The binder covered a surface made of a β-strand and its neighbouring helices and loops on a DUF2726 domain-containing protein from Halomonas. The starting design, a 69-residue minibinder, laid a helix against this surface and paired a strand with the target's. All the structures and binding outcomes here came from computation, and none from measurement.

Target sequence: AGLKRARRLPYVRHETLNTDAEQTFAKTLERVVGDRYRLSYKVRMADVIGVRFKRRGKNDKQWWRAFRKISSKHLDVIVSAPHGGHIYLAIELDDSSHARRSRRQRDEFVNQALQDAGVTLVRFRARQFYKAKEVRELLRPYLDLPDPEATAEAV

Starting binder: MIKKKVLYYIKLFKKLEVEVTNSSGMPTYRLTDKDGKPITITFYFNKNGKIVKAKVRENGVVQEYEFKQ

Modelled complex:
Amino acid sequence: AGLKRARRLPYVRHETLNTDAEQTFAKTLERVVGDRYRLSYKVRMADVIGVRFKRRGKNDKQWWRAFRKISSKHLDVIVSAPHGGHIYLAIELDDSSHARRSRRQRDEFVNQALQDAGVTLVRFRARQFYKAKEVRELLRPYLDLPDPEATAEAV
Amino acid sequence: MIKKKVLYYIKLFKKLEVEVTNSSGMPTYRLTDKDGKPITITFYFNKNGKIVKAKVRENGVVQEYEFKQ
């Protein structure tokens, strides 16, 4: 019979949280927001929004169906106040596969759900390079970021 | 001046292929002219998140710029 192996659970670590493309984008985002905001990656959608009606007992199929849709999905980046404060913005990084039908349907659900729940979503295309200045200007309406134009005029 | 700034942002949205779904209202850039008076530029997106229009309010006057997809 030999030595009986100790029971081991069937899990192994991932080496990185973010893909290479996500890391490239994240580096730019971190430069843009600095210490003003917290960037959280791979945030479960159910931790950003919730089902707007109360569950009517533990067997409320409608409530659980709604919850399951957002608990099985995550958002690439959430911009919040430090320490997990106010949620300002959700950001998604889209790759070239977003033309597929099933991904368009997921994107439509995510877009509509966040919009209806009161969270703005900005989708960036995955790229090899980003200029921090350009990303900053795109995000300026949603975040309190330094304004190069106002700074130049003030001096 | 203000037209150049609007064109800059439009080129930027298109260059980076950014799609926006706003929770409420439309993104508004708030600027100040040389006299300290407010200027706002508001961008509008179609259902696909692509920019289609800008409204500029300056000294109570509104100008609109429409853009092709």

Binder L12, F13, L16 and V18 clustered around target L138, while binder E19 and T21 made backbone hydrogen bonds to target R123 and L121. Below, positions up to 69 are the binder's and higher ones the target's. Each variant was built on and compared with the template, the best design up to that point.

## Variant 1: F13P/K15F

F13P/K15F was a much poorer predicted binder, and the starting design remained the template. F13 had rested against L138, and K15 had formed a salt bridge with E134. The variant could not be placed reliably on the target. Proline disrupts helices and phenylalanine cannot form a salt bridge, so either could have been responsible.

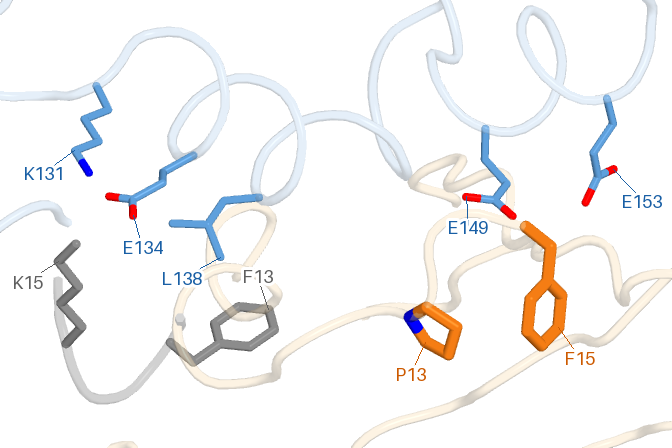
F13P/K15F overlaid on the template's pose near K131, E134 and L138, with old side chains gray, new ones orange and target residues blue. Each close-up shows one of several predicted models, with close polar atoms joined by dashes; the description keeps to bonds found in a majority of the models.

## Variant 2: Y8R/V18L

Y8R/V18L was expected to hurt binding and was not kept. Y8 had grazed E134 and E137, but arginine found no lasting partner despite those nearby acids. L18 retained valine's contacts with F124 and L138 and added V122. Elsewhere, L16 lost R127 and N22 lost its hydrogen bond to Y142, so the larger leucine may have nudged the binder out of position.

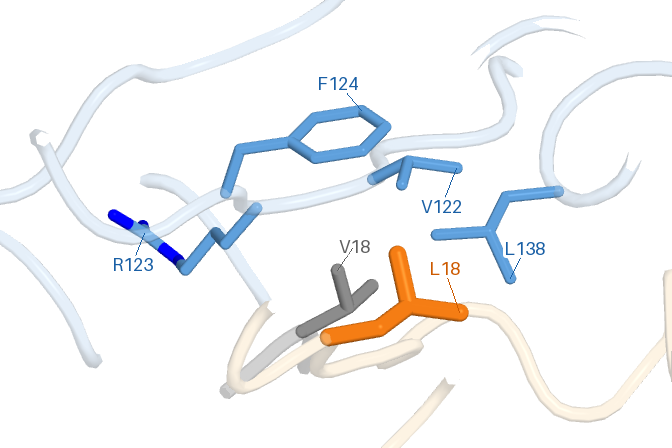
V18L beside target V122, F124 and L138.

## Variant 3: L12Q/L16I

With L12Q/L16I, predicted binding became far poorer, and the pair was dropped. Both leucines had touched L138, with L12 also meeting E134 and L16 meeting R127. No dependable arrangement emerged for the variant. Glutamine brings a polar group into this hydrophobic cluster, and β-branched isoleucine suits a helix less well than leucine.

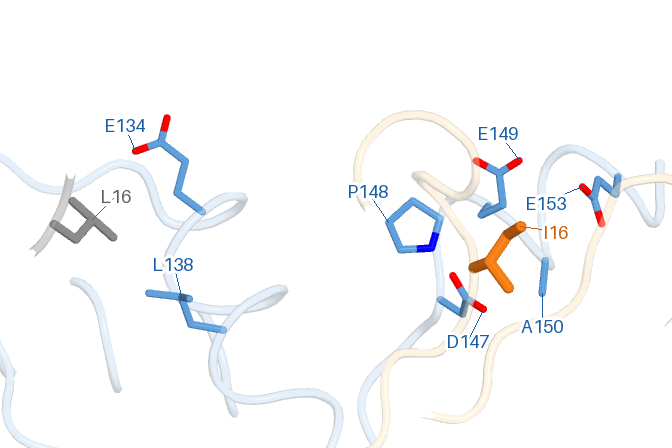
L16I overlaid on the template's pose near target E134 and L138.

## Variant 4: K15L/L16K

K15L/L16K gave a much poorer predicted binder, leaving the template unchanged. The swap preserved composition, yet the binder's position became uncertain. It removed the lysine that paired with E134 and put a charge where leucine had covered L138, suggesting that the placement of each side chain mattered.

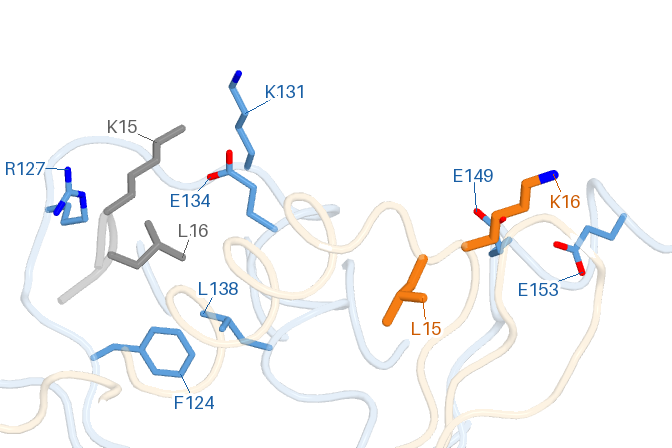
K15L/L16K overlaid on the template's pose near target R127, E134 and L138.

## Variant 5: L12K/E19F

L12K/E19F was expected to hurt greatly and was set aside. L12 had lain against E134 and L138, while E19 had paired with the backbone of R123, close to the like-charged D94. The variant had no well-defined binding mode. Lysine might have reached E134, but plausibly at the cost of hydrophobic cover for L138; the phenylalanine's share could not be separated.

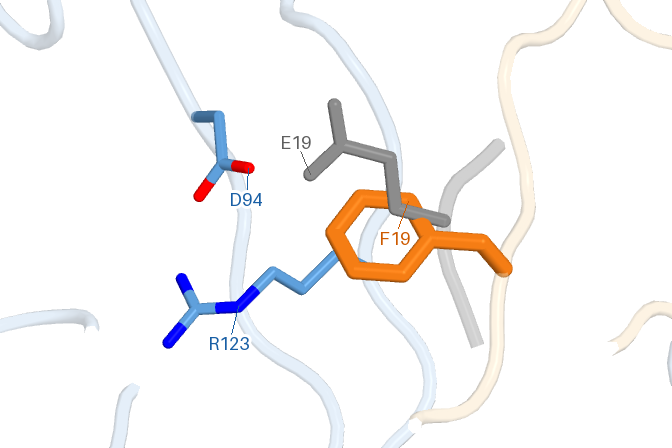
E19F near target D94 and R123.

## Variant 6: Y8S/L12F

The Y8S/L12F variant was a far poorer predicted binder and was discarded. It could not be docked with confidence. Y8 had made only glancing contact, which casts more suspicion on position 12. Phenylalanine is hydrophobic, but its rigid ring may not have fitted where leucine met E134 and L138.

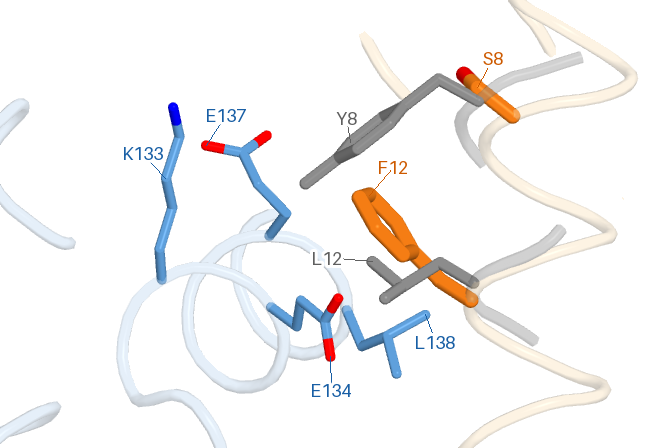
Y8S/L12F near target E134, E137 and L138.

## Variant 7: L16R/V20A

L16R/V20A was expected to hurt badly, so the template stood. L16 had touched R127 and L138, and V20 had touched V122; where the variant sat was unresolved. Arginine would bring positive charge beside R127 and the hydrophobic L138, a plausible cause, although the shortened side chain at 20 was not tested separately.

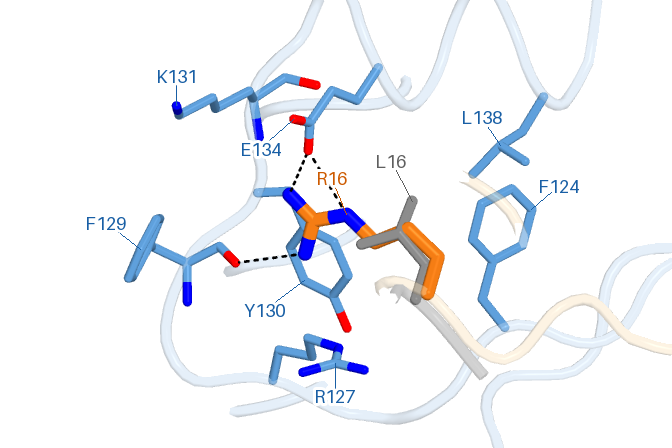
L16R near target F124, R127 and L138.

## Variant 8: Y9E/F13I

Y9E/F13I made a much poorer predicted binder and was not retained. Y9 had hydrogen-bonded to E137, and F13 had contacted L138. No trustworthy placement was found. Glutamate could have repelled E137, while isoleucine may have been the wrong shape to reach L138 from this helix.

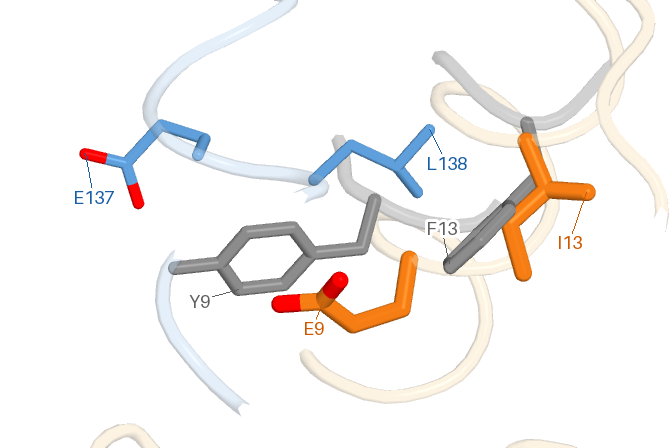
Y9E/F13I near target E137 and L138.

## Variant 9: F13M/L31E

F13M/L31E was a better predicted binder and became the template. Methionine kept the contact with L138, and neither residue at 31, on the binder's second strand, touched the target steadily. Y9 traded its hydrogen bond to E137 for one to the backbone of L138 and settled against L138 and P141, while N22 and S23 each lost a hydrogen bond. Flexible methionine may have made room for Y9, though the mutations were only tested together.

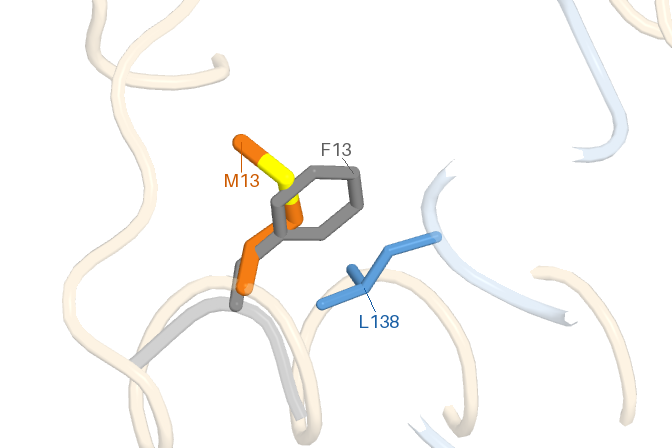
F13M beside target L138.

## Variant 10: V18D/N48E

V18D/N48E was expected to hurt severely, and the template stayed. V18, in the loop after the helix, had nestled against F124 and L138, whereas N48 had only brushed R104. The variant lacked a credible docked position. Burying aspartate against hydrophobic side chains is costly, making V18D the likelier cause.

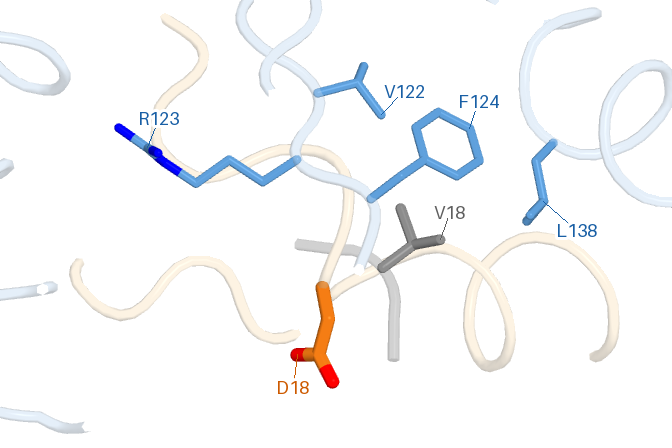
V18D overlaid on the template's pose near target V122, F124 and L138.

## Variant 11: E19T/N22P

E19T/N22P was expected to help and was carried forward. T19 preserved the backbone pairing with R123, giving up a salt bridge with R104 but also removing a negative charge near D94. P22 kept the backbone hydrogen bond to Q115 and lost asparagine's bond to T120, while V20 gained contact with Y142. Threonine favors strands and proline stiffens loops, so both may have steadied this segment.

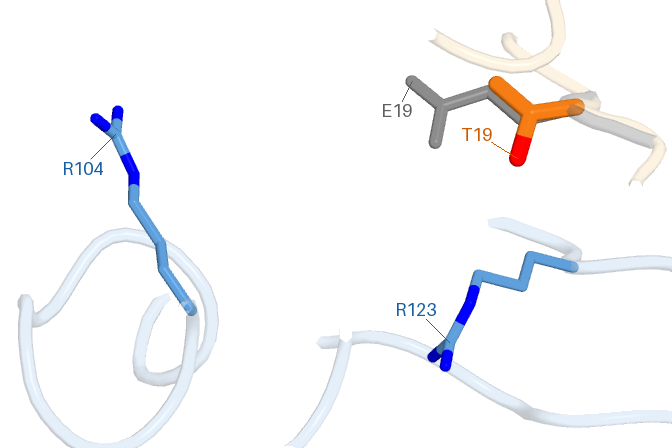
E19T near target R104 and R123.

## Variant 12: T21I/P27T

The T21I/P27T pair produced a better predicted binder, which took over as template. I21 retained the contacts with N111 and Q115 and the backbone pairing with L121, and now lay against L121 too. On the second strand, T27 added contact with P141 and a hydrogen bond to Y142. Y9 shifted to hydrogen bonds with E137 and R140. Either the added hydrophobic surface or the new hydroxyl could have contributed.

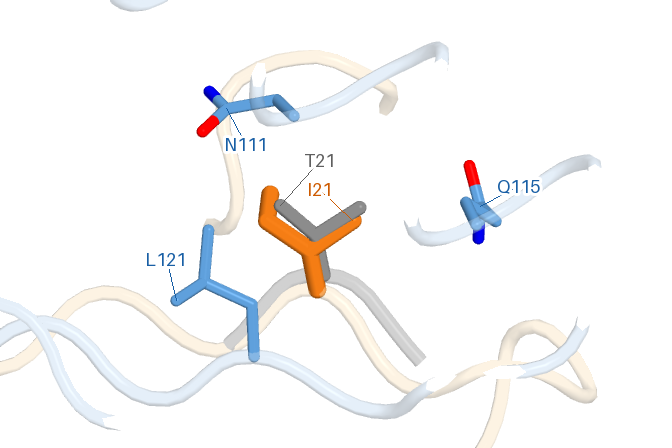
T21I beside target N111, Q115 and L121.

## Variant 13: T19R/P22S

T19R/P22S was expected to make little difference and was not adopted. R19 formed a salt bridge with D94 but also lay against the like-charged R123, effects that may have cancelled. S22 added contact with T120, while S23 lost G118 and V119. The backbone hydrogen bonds at 19 and 22 survived.

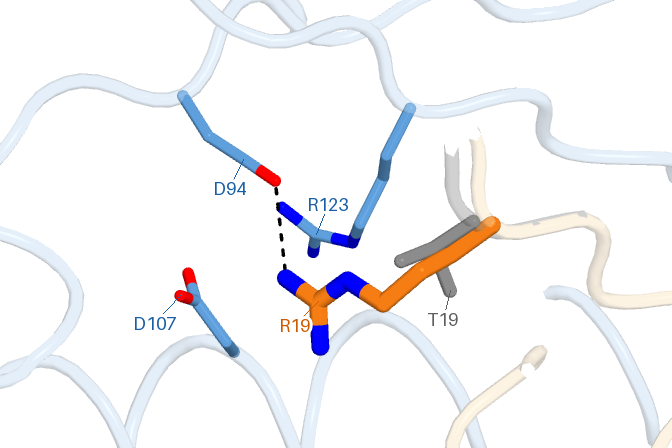
T19R near target D94, D107 and R123.

## Variant 14: Y8F/P22L

Y8F/P22L was about as good a predicted binder as the template, which was retained. Phenylalanine skimmed E137 just as tyrosine had, suggesting the hydroxyl mattered little. L22 kept the backbone bond to Q115 and touched T120, and Y9 moved back toward L138. Position 22 appeared tolerant, perhaps because its main contact used the backbone.

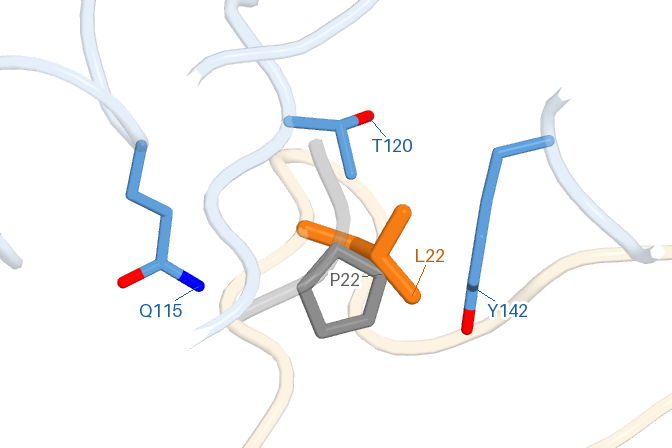
P22L near target Q115, T120 and Y142.

## Variant 15: V20A/S23A

V20A/S23A left predicted binding essentially unchanged and was not taken forward. A20 lost valine's contact with V122 and came only lightly against L121 and Y142. A23 gave up the side-chain hydrogen bond to T120 but kept the backbone one, along with G118 and V119. Neither side chain seemed essential here, which points toward L16R as the problem in variant 7, although that used an earlier template.

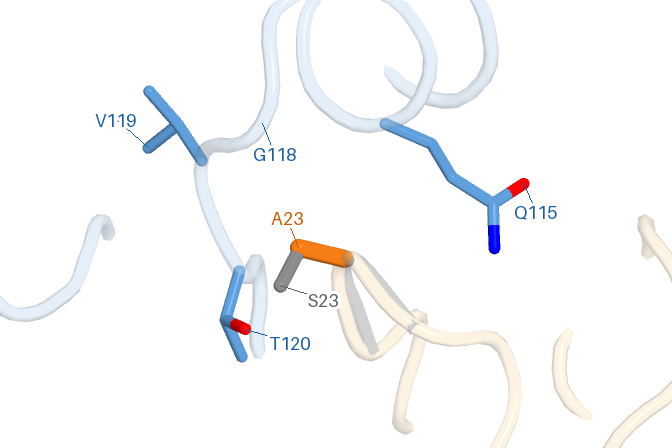
S23A beside target G118, V119 and T120.

## Variant 16: S23P/G25A

S23P/G25A was expected to help, and it replaced the template. Proline gave up both kinds of hydrogen bond to T120 and instead lay across G118, V119 and T120. A25, like glycine, hardly reached Q115. Y9 exchanged its bonds to E137 and R140 for one to the backbone of L138. The contacts alone did not explain the gain; both mutations restrict the backbone and may have held the loop in a useful shape.

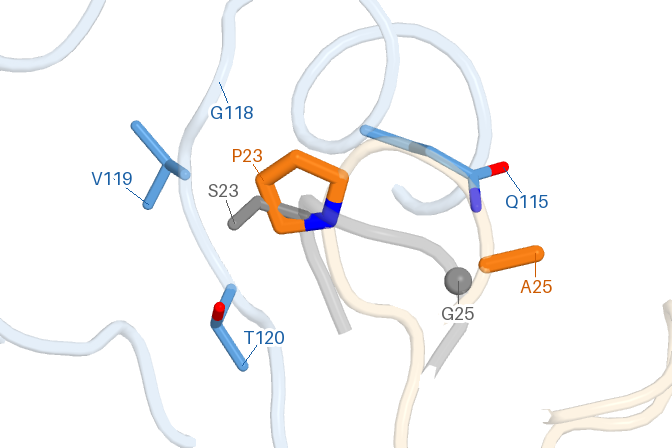
S23P/G25A near target Q115, G118, V119 and T120.

## Variant 17: M13W/Y29H

M13W/Y29H was a much poorer predicted binder and was rejected. W13 still touched L138, and H29 kept tyrosine's contact with P141 while adding R140. However, Y9 lost its contacts with L138 and P141, including the hydrogen bond. Bulky tryptophan may have crowded it out, though histidine could share the blame.

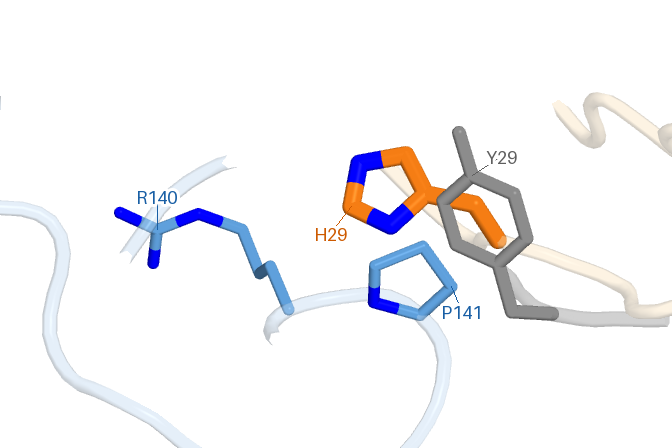
Y29H beside target R140 and P141.

## What this target wants from a binder

The best design came from variant 16 and carried F13M/E19T/T21I/N22P/S23P/G25A/P27T/L31E. It was a far better predicted binder than the starting design, with a confidently modelled interface in which E31 now formed a salt bridge with R140.

Final binder: MIKKKVLYYIKLMKKLEVTVIPPSAMTTYRETDKDGKPITITFYFNKNGKIVKAKVRENGVVQEYEFKQ

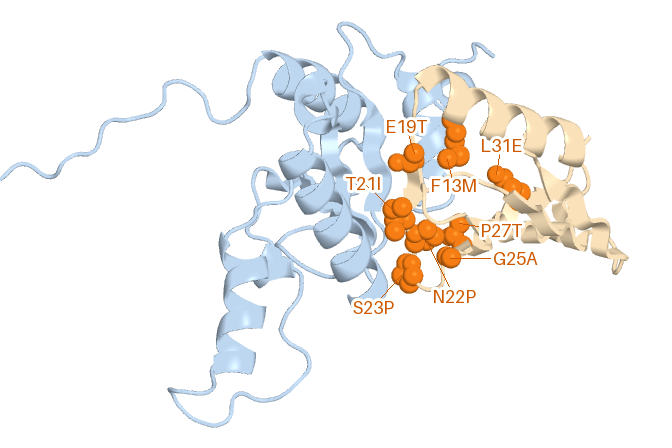
The final complex, with the target pale blue, the binder pale orange and side chains that differ from the start as orange spheres.

The predictions favor a closely fitted hydrophobic cluster around target L138: leucine at binder positions 12 and 16, methionine at 13 and valine at 18, with Y9 alongside. At its rim, the best design kept K15 paired with target E134 and E17 with target R125 and R127.

They also favor backbone pairing with target L121 and R123, supported by β-branched T19 and I21, followed by a stiff loop with P22 and P23 against target Q115 and G118 to T120. Binder T27 and Y29 covered target Y142 and P141. Positions 19, 20 and 22 accepted quite different side chains without a predicted loss.

The predictions argue against charged or polar residues in the L138 cluster, proline in the helix, and an acid at 9 facing target E137. Even hydrophobic replacements in the cluster usually accompanied poorer predicted binding, so shape seems to matter too. Because every variant carried two mutations, these preferences for individual positions remain inferences.